# Fitting a helical minibinder to shikimate kinase

How can a binder cover greasy side chains when charged groups lie right beside them? This site on a Lachnospiraceae shikimate kinase poses that problem: burying hydrocarbon is favorable, but stripping water from a charge is costly. All structures and binding outcomes here come from computer predictions of the complex, not from measurements.

Target sequence: MLNKKIILCGFMASGKTTVGRALAKEINTHYIDTDELLIEAYEMDIPTIFTKHGEDYFRDLEHETAKKVSEMPAGVISTGGGMLTFDRNGEVLKKGGTIICLVRDFDKIYEDLLSDTNRPLARDKSKEELKQMYDMRILKYQKYADYTVENNGSIEDCVKKIISIIDGN

Starting binder: SSEDESRIFSLFLRIYLKVFKFARESSISEEDISEFQSDLFELYELLRDFFEEKEDRLFFFKAIAAELKNPELKAIAESFIRRVEQ

Co-folded model of the target and the binder:
């Protein structure tokens, strides 16, 4: 049985939630989504937390979340899209477990973002703005990721790749 | 099991995030206080079922109480310390 903490990062719509849940089920461990934890604790969505409390507040909240997640003994953790774009969070999470960056083709992400009513902040940006954000964030994720895994096919294939990495290496 | 331990830590993390929230609010509603008590009771039951040693269980409530500034919420967390000690 896997006794490791697996931390997933990646751009929005990269499949962190679906891959993360499937992975946790396959290796029989707990799944945590840091955005879901915040939503549950605050009883409001992430954009509302950001708007009501401000950016500095939210970045401190993200940092506290990163610190506490790094202390977890085991589990599959999906991080919000902004968390591993800040060095202070990356340095903390790097110590806490294996970081895997999920990468999905931007055009596929963009198609999903156009149809997804649950991510209204992404819809406020042009395709060009989203592509620039995607390119910049991928570089930041890869700074801290131990592995990069493509998620352009089936979720099962992606989960098998991750398991091969954590078991075989 | 590592699954049980992860569930306890997930609940502990959620409680910790609520403590962060409460420290920055001007007032705390009766509903927030009731939900905080309910979360602590759930944690108490999980810890009791998972950890045989009282000191392992006390750690979680002492950590929560140490982060609280609000006297009413701190008193609630300390009441769970007393429950474990009994």

The 86-residue binder meets the target mainly through its first helix, where mutations sit unless otherwise noted. Each candidate is made from, and compared with, the best design so far, called the parent.

## The central helix and its charged neighbors

What do E5T and L17I do to the starting binder?

Prediction: Binding is less likely, by the model. Binder Leu17 rests against target Leu37, Leu38 and Thr65, while binder Glu5 has no consistent partner. Isoleucine's branch near the backbone may fit poorly, but the candidate cannot be placed reliably, so the cause is uncertain.

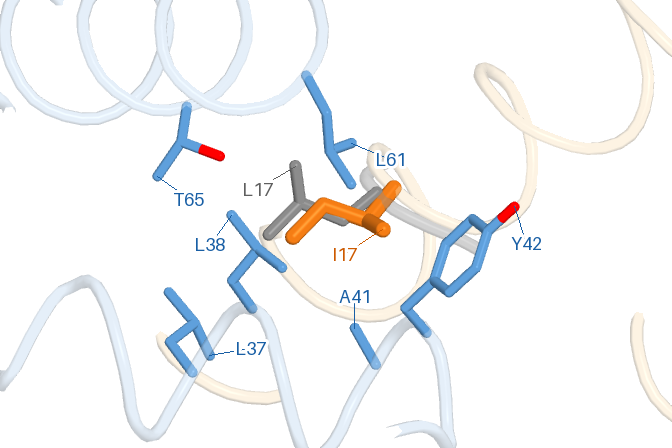
L17I is shown with the old side chain in gray, the new in orange, and target residues including Leu37, Leu38 and Thr65 in blue. These views use one predicted model apiece and draw its polar contacts as dashes; some don't hold up in repeat predictions, and the text doesn't count them.

How do S10R and F20W affect binding?

Prediction: The modelled interaction gets much stronger, and this candidate becomes the parent. Where binder Ser10 only grazes the surface, Arg10 forms a salt bridge with target Glu40. Binder Trp20 keeps phenylalanine's contacts with target Tyr57, Asp60, Leu61 and Glu64, perhaps covering them better with its larger ring. Either mutation could carry the gain.

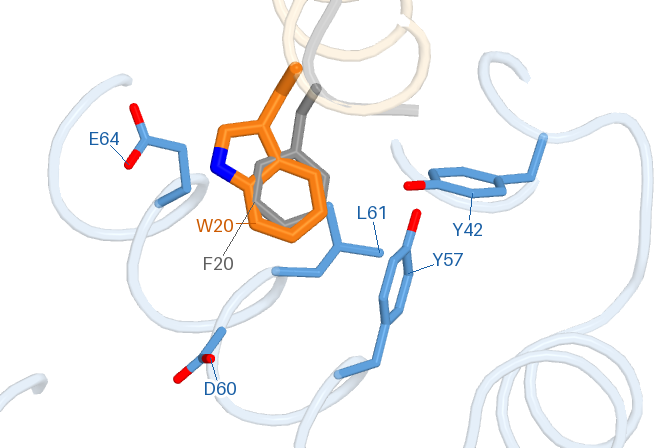
F20W is shown beside target Tyr57, Asp60, Leu61 and Glu64.

What follows from R10K with K21E?

Prediction: Computed affinity is lower. Binder Lys10 preserves the bridge to target Glu40, and binder Glu21 adds hydrogen bonds to target Tyr42 and Tyr57. However, binder Arg14, Leu17 and Lys18 lose their packing against target Glu40, Leu37 and Ala41, respectively, which may outweigh the new bonds.

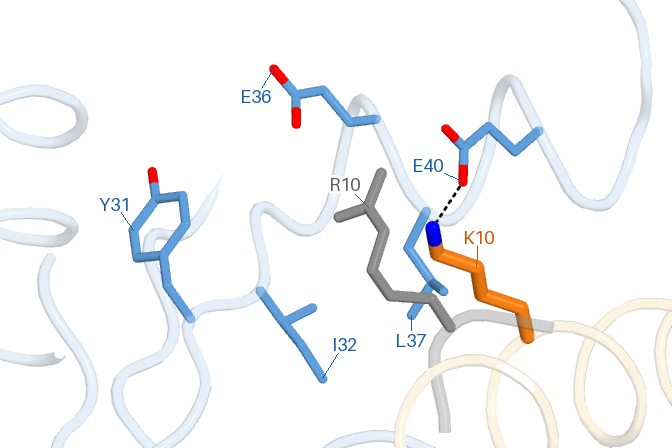
R10K appears with target Leu37 and Glu40.

How does a candidate carrying L17W and W20E fare?

Prediction: It is far less likely to bind, by the model, and has no reliable placement. The parent's Leu17 nestles against target Leu37, Leu38 and Ala41, where tryptophan may be too bulky. Replacing binder Trp20 also removes a broad ring and could bring a negative charge near target Asp60 and Glu64.

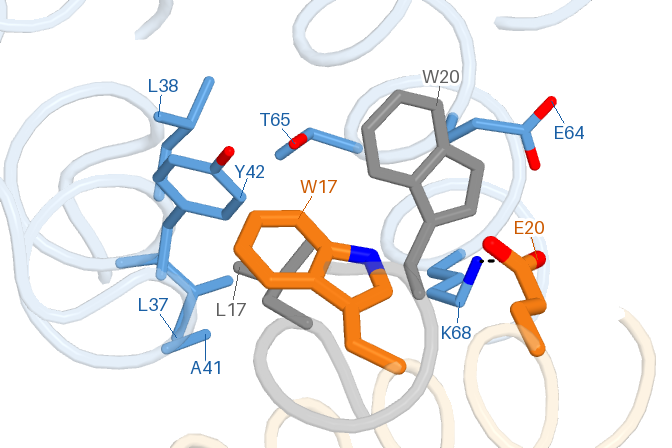
L17W and W20E are drawn with target Leu37, Leu38, Ala41 and Glu64.

What about R10M with Y16S?

Prediction: The pair is expected to reduce affinity. Binder Met10 trades the salt bridge for nonpolar contact with target Leu37. Binder Ser16 still touches target Lys68 but gives up tyrosine's hydrogen bond and packing with target Glu64. Either the lost charge or the smaller side chain could matter.

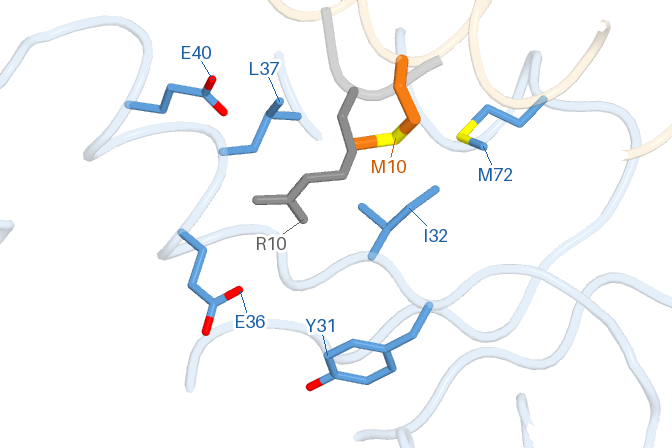
R10M is shown near target Leu37 and Glu40.

## The His30 and Met72 loops and the helical face

What happens with F9K and K18H?

Prediction: Predicted affinity is much lower. Binder Phe9 lies against target His30, Met72 and Pro73; lysine hydrogen-bonds to His30 and keeps Met72 but loses Pro73. Binder His18 swaps packing on target Ala41 for a hydrogen bond to its backbone. The loops may prefer a ring, although contacts also come and go elsewhere along the helix.

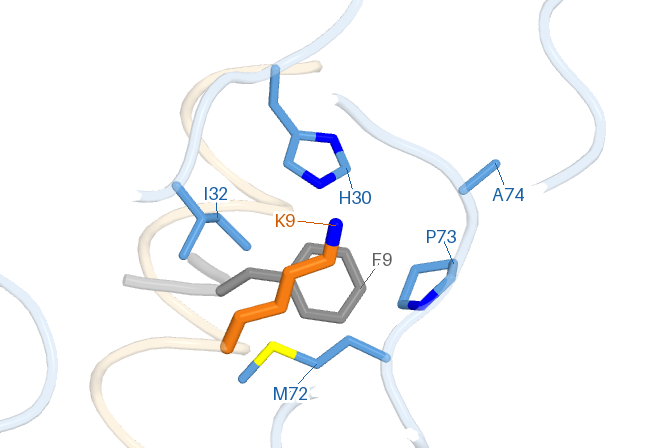
F9K appears with target His30, Met72 and Pro73.

What is the effect of F9Y and Y16L?

Prediction: They are expected to enhance affinity greatly, and both pass into the new parent. Binder Tyr9 retains the ring contacts with target His30, Met72 and Pro73. Binder Leu16 keeps target Lys68 but drops the hydrogen bond to target Glu64, so that bond appears dispensable. Elsewhere, binder Ser6 gains a hydrogen bond to the backbone of target Tyr31, and Glu67 in the binder's third helix pairs with target Lys68, despite nearing target Glu64. The whole binder may be seated better.

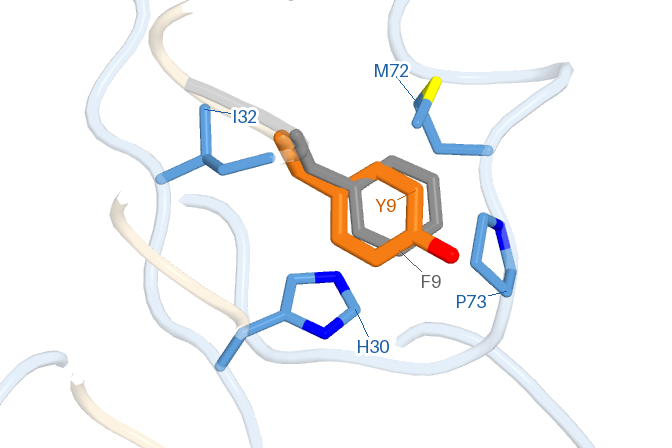
F9Y is drawn beside target His30, Ile32, Met72 and Pro73.

How do L13M and W20F compare with this parent?

Prediction: The modelled interaction gets weaker. Binder Met13 keeps target Leu37, Lys68 and Met72 but loses leucine's contact with target Ile32. Binder Phe20 meets the same residues as tryptophan with a smaller ring. Less complete packing at either position is a plausible cause.

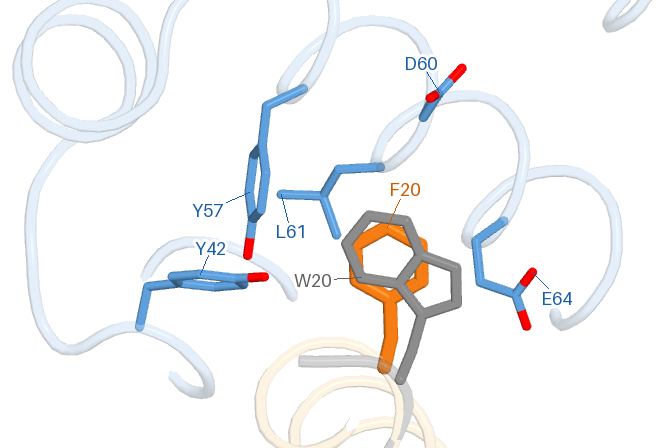
W20F is shown with target Tyr57, Asp60, Leu61 and Glu64.

What do E5Q and L16F bring?

Prediction: This candidate is less likely to bind, by the model. Binder Gln5 only brushes target His30, against which glutamate packs, while binder Phe16 meets target Lys68 just as leucine does. These modest differences do not clearly explain the decline.

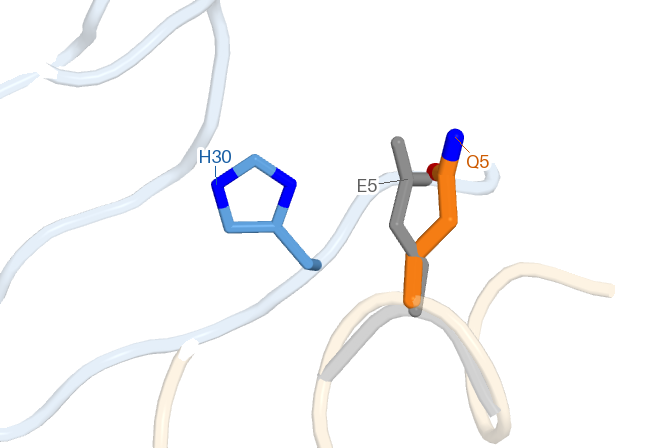
E5Q appears beside target His30.

## Around Glu40 and Tyr57

How does binding respond to R10L and R24I?

Prediction: Modelled affinity falls sharply. In this parent, binder Arg10 only skims target Tyr31, Leu37 and Glu40, and binder Arg24 hardly reaches target Tyr57. The new Leu10 and Ile24 pack against target Ile32 and Tyr57, respectively, so the contacts leave the drop unexplained. Removing positive charges near an acidic surface may contribute.

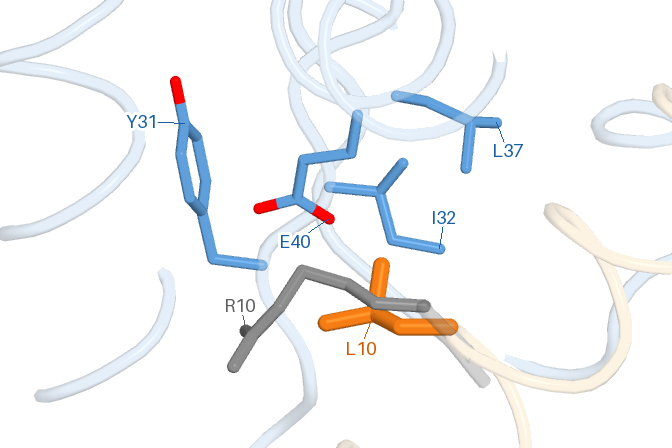
R10L is drawn with target Tyr31, Ile32, Leu37 and Glu40.

What comes of S6T with R14V?

Prediction: Predicted affinity is higher, and the candidate takes over as parent. Binder Thr6 maintains serine's contact with target His30 and its bond to the target Tyr31 backbone. Binder Val14 adds target Leu37 to arginine's contacts with Glu40 and Ala41, suggesting that a compact nonpolar group suits this spot. Binder Lys21 also gains a hydrogen bond to the target Ala41 backbone. Neither mutation can be credited alone.

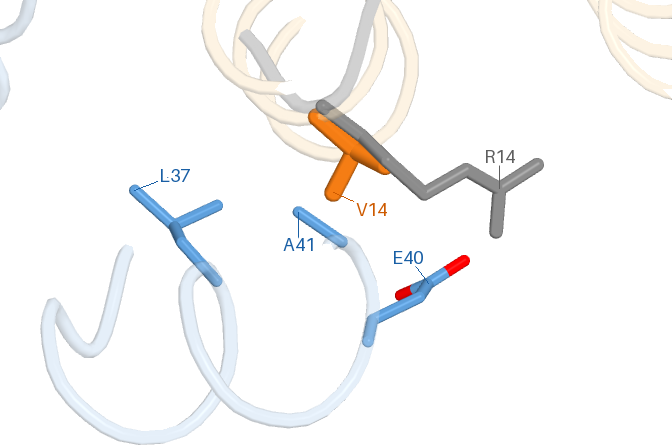
R14V is shown against target Leu37, Glu40 and Ala41.

## The binder's body, core contacts and rim

What results from R24K and E67D?

Prediction: Expected affinity is about the same, and the parent stays. Binder Lys24 leans on target Tyr57 as arginine does. In the binder's third helix, Asp67 preserves the salt bridge to target Lys68 and no longer lies close to target Glu64. Both mutations conserve charge, which may explain the tolerance.

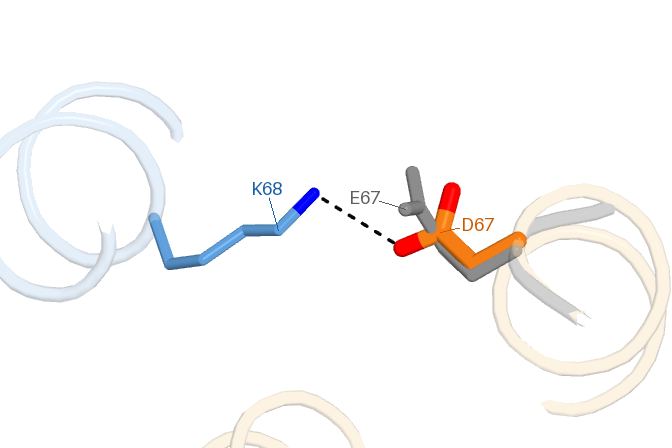
E67D appears with target Lys68.

Where do I28V and D56T leave the design?

Prediction: The modelled interaction is essentially unchanged, and neither mutation is kept. Binder position 28 lies in a loop and position 56 in the third helix. Neither engages the target consistently before or after, which fits the neutral result.

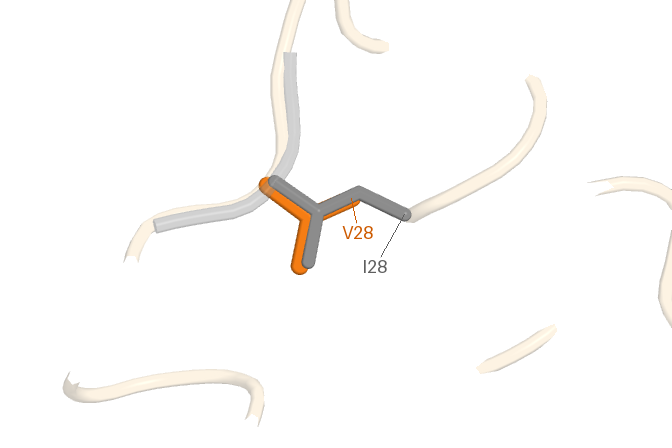
I28V is shown with no target residue near enough to draw.

How does the pair L13Y and A23S perform?

Prediction: The model makes binding less likely. Binder Leu13 fits among target Ile32, Leu37, Lys68, Val69 and Met72. Tyrosine loses Ile32 and Val69, perhaps because its rigid ring cannot settle as deeply. Binder Phe12 also loses target Met72, and binder Lys21 its backbone hydrogen bond. Binder position 23 has no lasting target contact in either form.

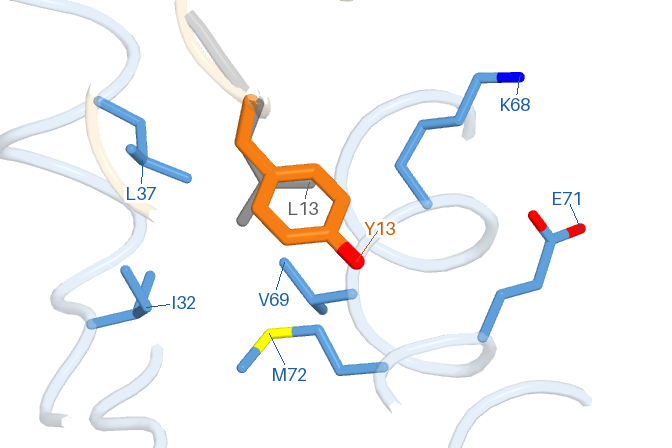
L13Y is drawn among target Ile32, Leu37, Lys68, Val69 and Met72.

What changes with S2E and E67K?

Prediction: A reduction in affinity is expected. Binder Glu2 keeps serine's contacts with target Asn28 and Thr29 and adds target Lys25. Binder Lys67, however, loses the salt bridge to target Lys68 and finds no steady partner. That charge reversal is the likelier cause, since aspartate is tolerated there.

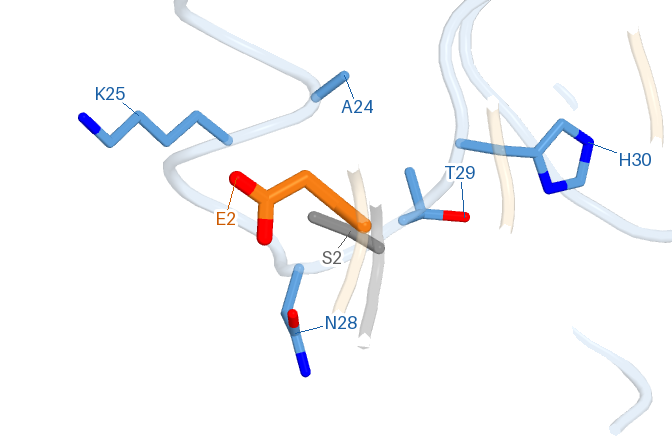
S2E appears near target Lys25, Asn28 and Thr29.

What do S2H and K21M do?

Prediction: The modelled interaction weakens. Binder His2 adds target Lys25 to serine's contacts. Binder Met21 still rests on target Tyr42, but its side chain cannot donate lysine's hydrogen bond to the target Ala41 backbone. That loss may matter, though a cost from replacing binder Ser2 cannot be excluded.

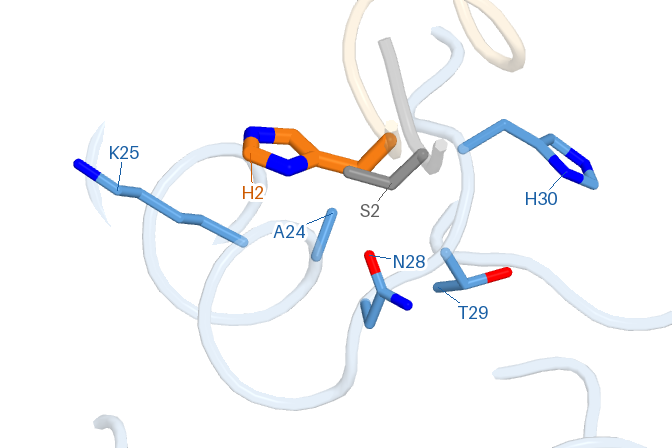
S2H is shown with target Lys25, Asn28 and Thr29.

## The whole interface

The best design carries S6T, F9Y, S10R, R14V, Y16L and F20W. By the model, it is far more likely to bind than the starting binder, and its interface is predicted with confidence.

Final binder: SSEDETRIYRLFLVILLKVWKFARESSISEEDISEFQSDLFELYELLRDFFEEKEDRLFFFKAIAAELKNPELKAIAESFIRRVEQ

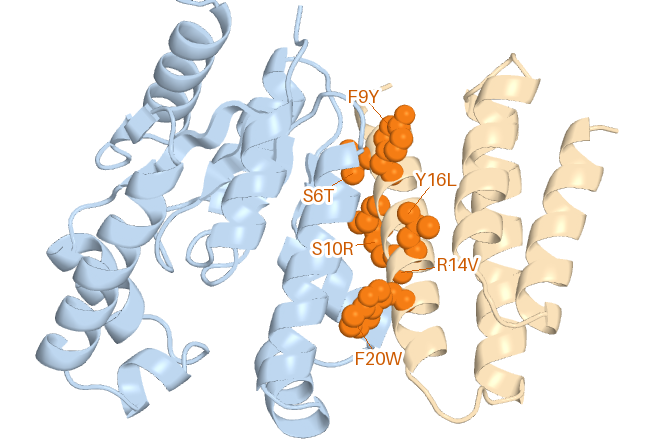
The final complex shows the target in pale blue and the binder in pale orange, with side chains that differ from the start as orange spheres.

What does this target want? Because mutations come in pairs, individual preferences are inferences. The predictions favor a helix with an aliphatic center: binder Leu13, Val14 and Leu17 around target Leu37, and binder Leu16 against target Lys68. Aromatic rings flank it, with binder Tyr9 on the target's His30, Met72 and Pro73 loops and binder Trp20 across target Tyr57 and Leu61.

At the edges, they favor polar partners: binder Thr6 and Lys21 bonding to the target backbone, binder Arg10 by target Glu40, a basic residue at binder position 24, and an acid at binder position 67 facing target Lys68. They argue against removing the rings at binder positions 9 and 20, replacing the central leucines with aromatics, or exchanging the edge charges for nonpolar or oppositely charged side chains.